User: My starting design is a nanobody against the global nitrogen regulator NrpRI of Methanosarcina mazei. How does it sit?

Target: MMDPQIERKLIEIMRVIHESDKPIGARAIADELNNRGYDIGERAVRYHLRILDERGFTRKHGYAGRTLTDLGENEMNDALIGDRFGFVISRIEEMAFRTTYNPETDKGDVVVNISYFDKDDFETVIELISYTAHAGYMISPRVRIFEEDSLEMSLPPGKIGIATVCSVTFDGLLLKAGIPVEPAYGGILQIENKKPARFLDLISYSGTSIDPIKIFMNRTPTSVLEVLEKGEGKILANMRQINSSAYEMTGKILKKAEKVGLAGCITLGEIDEYLLGAPVETGKFGAAVVGGINGICALEETGIEIETNPISTMLDYQTMKEI

Nanobody: EVQLLESGGGLVQPGGSLRLSCAASGFTFSNYRMHWVRQAPGKGPEWVSGITYVGGYTFYADSVKGRFTISRDNSKNTLYLQMNSLRAEDTAVYYCAAQHEWKGPFDHRGQGTLVTVSS

Expert: All structures and binding effects here are computed, with nothing made or measured. Numbering runs sequentially along each chain, without an antibody scheme.

The nanobody lies along a target helix spanning Phe122 to His134. In CDR1, Asn31 hydrogen-bonds to target His134. In CDR2, Tyr53, Tyr57 and Phe59 meet the helix, while Val54, Gly56 and Tyr57 reach the target's tail, Lys321 to Ile323. CDR3 places Glu101 and Trp102 against target Tyr131.

User: Binder Phe59 rests on target Glu123, Ile126 and Glu127. Is swapping phenylalanine 59 to histidine predicted to give a stronger binder, a weaker one, or no change?

Expert: A weaker predicted binder, so the start remains our template for further swaps. The variant has no reliable placement. Histidine, smaller and more polar, may cover target Ile126 less well.

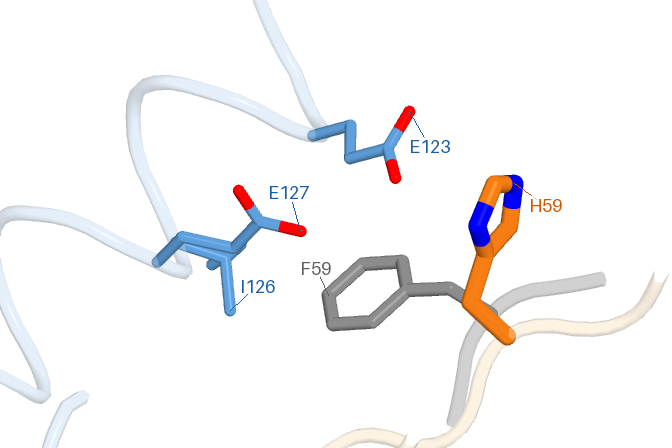
Phenylalanine 59 to histidine beside target Glu123, Ile126 and Glu127, with the old side chain gray, the new one orange and target residues blue. Only one of the repeated predictions is pictured each time, with dashes for its possible hydrogen bonds; the description keeps to bonds found in a majority of the models.

User: Binder Tyr53 lies against target Ser130, Tyr131 and His134. Does tyrosine 53 to serine give better predicted affinity than the template has?

Expert: No, predicted affinity is poorer, and the template stays. The new contacts are uncertain, but serine is probably too short to replace a ring spanning neighbouring helical turns.

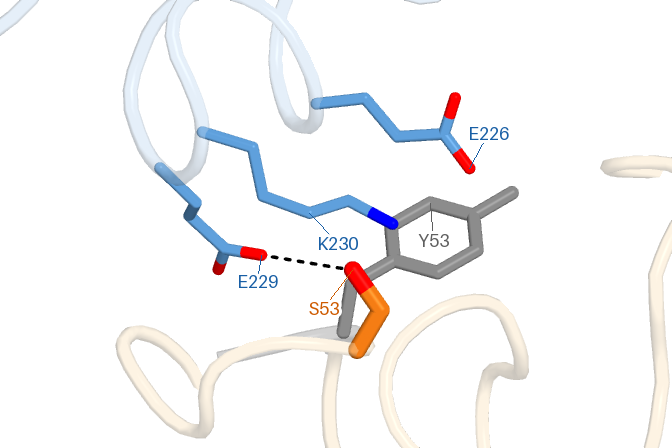
Tyrosine 53 to serine, with the old binder laid onto the new pose and target Glu226, Glu229 and Lys230 drawn.

User: Binder Gly56 makes a backbone hydrogen bond to target Lys321, and binder His100 grazes target Tyr131. Does binding survive glycine 56 to tryptophan plus histidine 100 to tryptophan intact?

Expert: No, it is predicted to weaken, and neither swap is kept. No convincing bound arrangement emerges. Replacing flexible glycine might distort CDR2, though either bulky ring could be responsible.

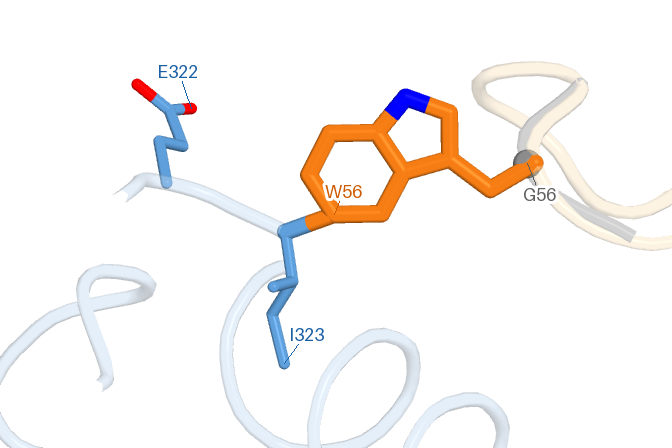
Glycine 56 to tryptophan near target Glu322 and Ile323, with the old binder overlaid on the new pose.

User: Binder Gln99 has no lasting target contact, and His100 only brushes target Tyr131. How does glutamine 99 to arginine, with histidine 100 to tyrosine, alter recognition?

Expert: Predicted recognition improves slightly, and this variant becomes the template. Arg99 forms a salt bridge with target Glu127, while Tyr100 settles against target Tyr131. Charge pairing and aromatic contact could both help, but their shares cannot be separated.

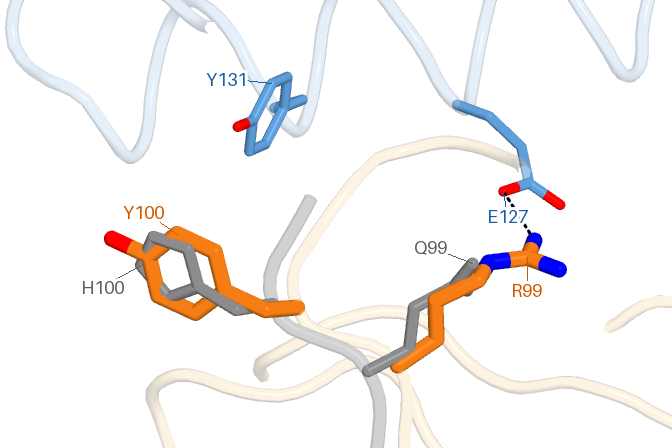
Glutamine 99 to arginine and histidine 100 to tyrosine, with target Glu127 and Tyr131.

User: Binder His35 has no steady partner on the target, while Arg99 has that salt bridge. Could histidine 35 to phenylalanine, with arginine 99 to glutamine, boost binding?

Expert: No, predicted binding falls sharply, so the template stands. The nanobody cannot be placed with confidence. Glutamine gives up the charge pairing, but the start also has it and is only slightly behind the template. That casts suspicion on Phe35 without isolating it.

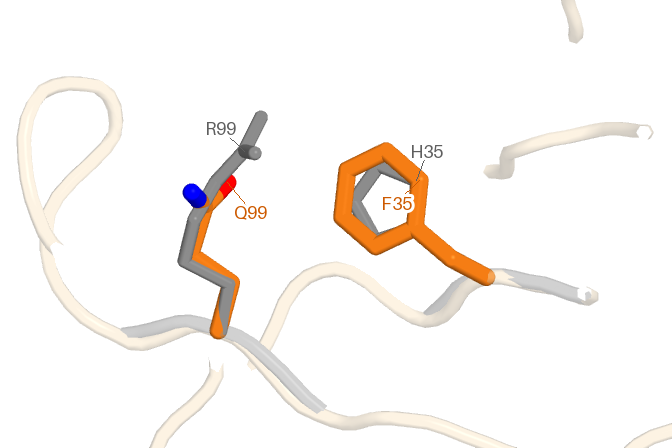
Histidine 35 to phenylalanine and arginine 99 to glutamine, with the old binder laid onto the new pose and no target residue close enough to draw.

User: Binder Phe59 still touches target Glu123, Ile126 and Glu127. Where does phenylalanine 59 to tryptophan fall: stronger, weaker or unchanged?

Expert: Far stronger in the prediction, making this the new template. Trp59 keeps those contacts and adds target Phe122. Given histidine's result, this patch seems to favor a broad, mostly nonpolar ring.

The surroundings shift too. Binder His35 gains a hydrogen bond to target Glu127, binder Thr52 meets target Ile323, and binder Tyr57 hydrogen-bonds to the backbone of target Val143. Meanwhile, binder Tyr53 leaves target Tyr131, binder Tyr57 leaves target Ile126, and the bond from binder Gly56 to target Lys321 disappears. Some of the gain may come from this resettling.

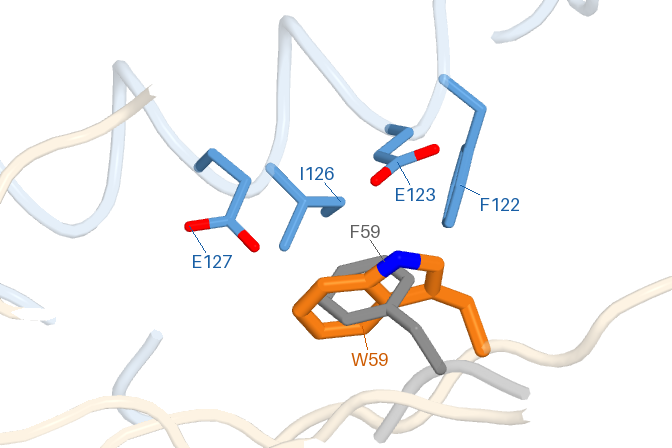
Phenylalanine 59 to tryptophan, with target Phe122, Glu123, Ile126 and Glu127.

User: Binder Val54 leans on target Glu322, and binder Glu101 now hydrogen-bonds to target Tyr131. Does valine 54 to histidine plus glutamate 101 to histidine improve affinity?

Expert: No, predicted affinity is about equal, and the template is retained. His54 hardly reaches target Glu322, while His101 lies against target Tyr131 and Glu229. Binder Tyr57 regains target Ile126, but binder Trp102 loses target Thr124. These gains and losses may cancel.

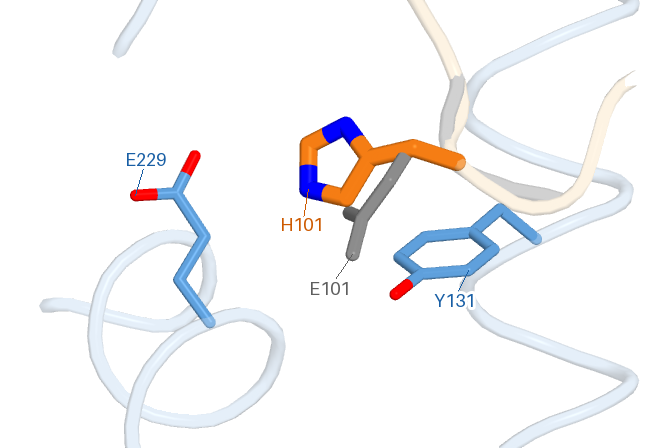
Glutamate 101 to histidine in the double variant, with target Tyr131 and Glu229.

User: Does binding survive glutamate 101 to histidine alone, replacing that same hydrogen-bond partner of target Tyr131?

Expert: Yes, predicted binding is intact but about level, so the template stays. His101 touches target Tyr131 and Glu229 and hydrogen-bonds to the latter, while binder Arg33 loses its packing against target Glu127. Position 101 apparently needs no negative charge, and comparison with the previous variant suggests His54 matters little.

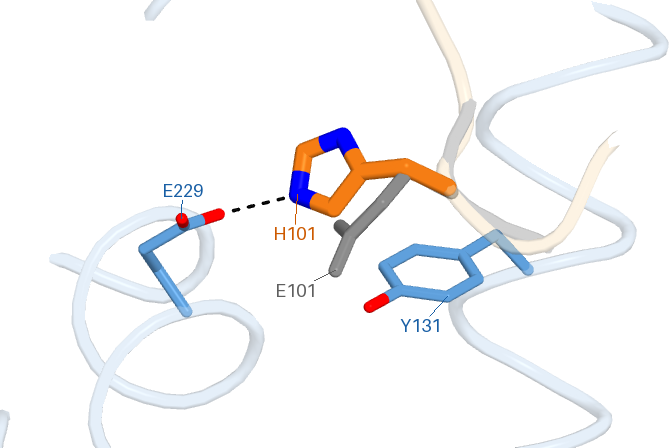
Glutamate 101 to histidine alone, with target Tyr131 and Glu229.

User: Binder Tyr57 hydrogen-bonds to the target's Val143 backbone and nestles among its Val143, Ile145, Lys321, Glu322 and Ile323. How does tyrosine 57 to valine alter recognition?

Expert: Predicted recognition worsens greatly, and the swap is dropped. There is no dependable pose to inspect, but valine lacks both the hydroxyl and the long ring, so it probably cannot bridge the target's strand and tail.

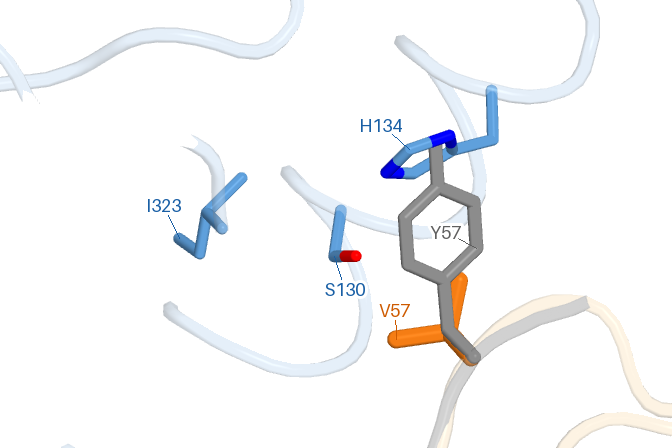
Tyrosine 57 to valine, with the old binder superimposed on the new pose and target Ser130, His134 and Ile323 drawn.

User: Binder Trp102 sits among target Thr124, Glu127, Leu128, Tyr131, Leu225 and Thr302. Could tryptophan 102 to methionine boost binding?

Expert: No, it is expected to reduce binding severely, so Trp102 stays. The variant's placement is doubtful. Methionine is hydrophobic but slim and flexible, and likely underfills the space between these helices.

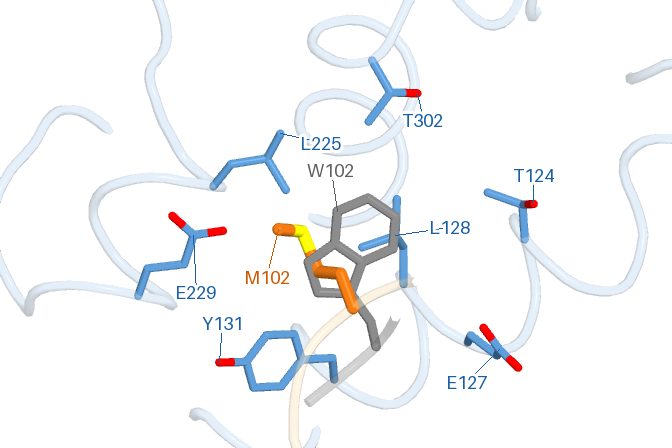
Tryptophan 102 to methionine, with target Thr124, Glu127, Leu128, Tyr131, Leu225, Glu229 and Thr302.

User: Binder Val54 still contacts target Glu322, and binder Glu101 bonds to target Tyr131. Is valine 54 to threonine plus glutamate 101 to tyrosine stronger, weaker or unchanged?

Expert: Slightly stronger as modelled, and both swaps enter the template. Thr54 only skims target Glu322, while Tyr101 rests against target Tyr131 without the hydrogen bond. Ring contact may help, as may a more polar residue at 54, but neither swap is assessed alone.

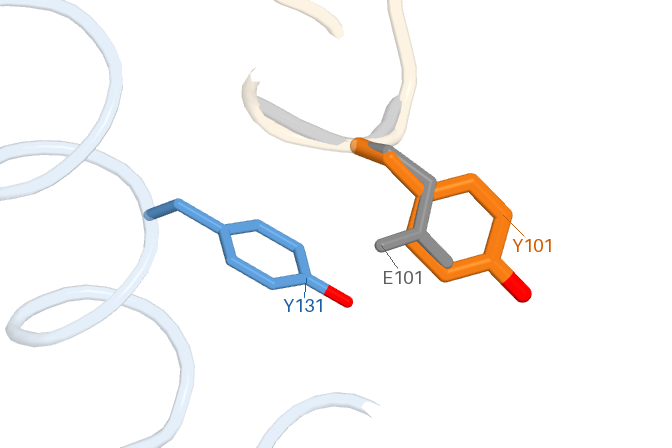
Glutamate 101 to tyrosine, with target Tyr131.

User: Binder Thr52 touches target Ile323, and binder Tyr53 covers target Ser130 and His134. Does threonine 52 to isoleucine plus tyrosine 53 to leucine give better affinity?

Expert: No, computed affinity is far poorer, and the template holds. The bound arrangement is unresolved. Losing the ring at 53 could hurt, as the serine variant suggests, and the bulkier Ile52 could also crowd the target's tail.

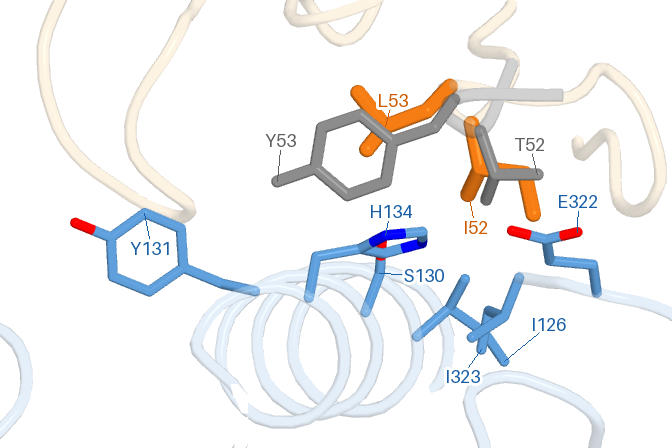
Threonine 52 to isoleucine and tyrosine 53 to leucine, with target Ile126, Ser130, Tyr131, His134, Glu322 and Ile323.

User: With binder Tyr53 on target Ser130 and His134, and binder Tyr101 on target Tyr131, does binding survive tyrosine 53 to arginine plus tyrosine 101 to tryptophan intact?

Expert: No, predicted binding weakens greatly, and both swaps are discarded. Arg53 touches and hydrogen-bonds to target His134, and Trp101 meets target Tyr131, Leu228 and Glu229. Binder Arg33 gains packing and a hydrogen bond with target Ser130, and binder Thr54 bonds to the target's Glu322 backbone. However, binder Asn31 loses its bond to target His134, and binder Trp102 loses target Thr124. These contacts do not explain so large a drop, though every variant lacking Tyr53 fares worse.

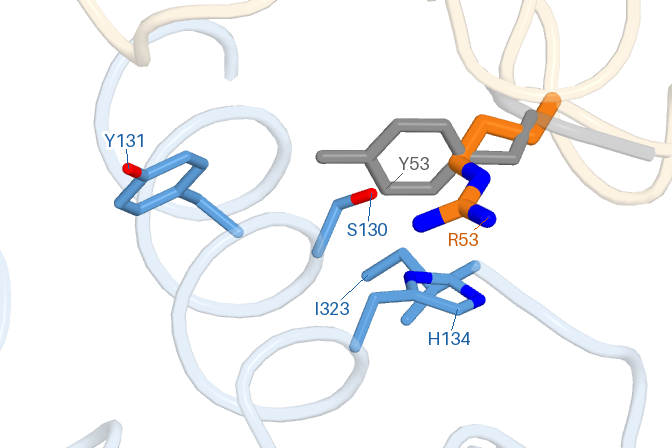
Tyrosine 53 to arginine, with target Ser130, Tyr131, His134 and Ile323.

User: Binder Trp59 covers target Phe122, Glu123, Ile126 and Glu127, and binder Trp102 occupies its site around target Leu128 and Leu225. How does tryptophan 59 to arginine plus tryptophan 102 to leucine alter recognition?

Expert: Modelled recognition becomes far worse, leaving the template unchanged. No trustworthy pose remains. Losing either broad ring could be costly, consistent with the single swaps at these positions.

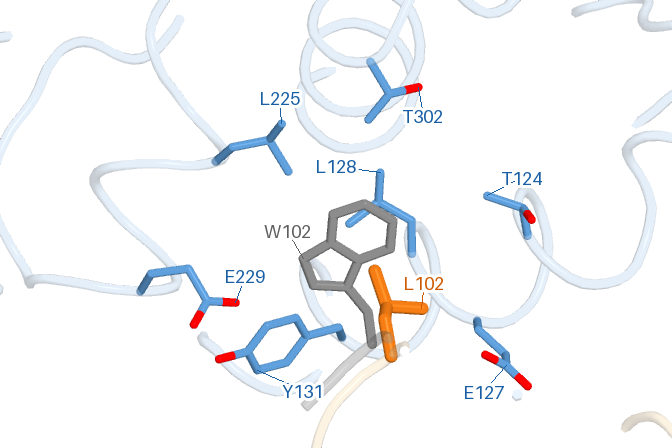
Tryptophan 102 to leucine, with target Thr124, Glu127, Leu128, Tyr131, Leu225, Glu229 and Thr302.

User: Which variant is best overall?

Expert: The current template, predicted to bind far better than the start. It carries valine 54 to threonine, phenylalanine 59 to tryptophan, glutamine 99 to arginine, histidine 100 to tyrosine and glutamate 101 to tyrosine.

Final sequence: EVQLLESGGGLVQPGGSLRLSCAASGFTFSNYRMHWVRQAPGKGPEWVSGITYTGGYTWYADSVKGRFTISRDNSKNTLYLQMNSLRAEDTAVYYCAARYYWKGPFDHRGQGTLVTVSS

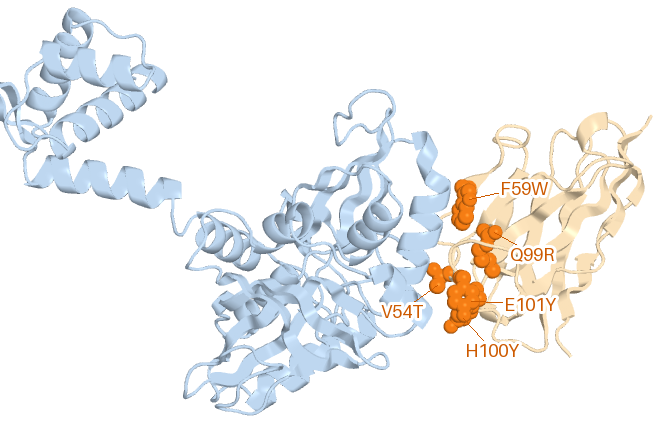
The whole final complex, with the target pale blue, the binder pale orange and side chains that differ from the start as orange spheres.

User: What does this target want from a binder?

Expert: The predictions favor large aromatic side chains at four binder positions: Trp59 on the helix near target Phe122 and Ile126, Trp102 between helices by target Leu128 and Leu225, Tyr53 over target Ser130 and His134, and Tyr57 linking the target's tail to its Val143 backbone.

They also favor polar partners for target Glu127, which in the final model forms salt bridges with binder Arg33 and Arg99 and a hydrogen bond with binder His35. Binder Tyr100 and Tyr101, both against target Tyr131, accompany slight gains in paired swaps.

Binder positions 54 and 101 tolerate some variety. The predictions argue against smaller or charged replacements for the four main aromatics and, less certainly because those swaps come in pairs, against extra bulk at binder positions 35, 52 and 56.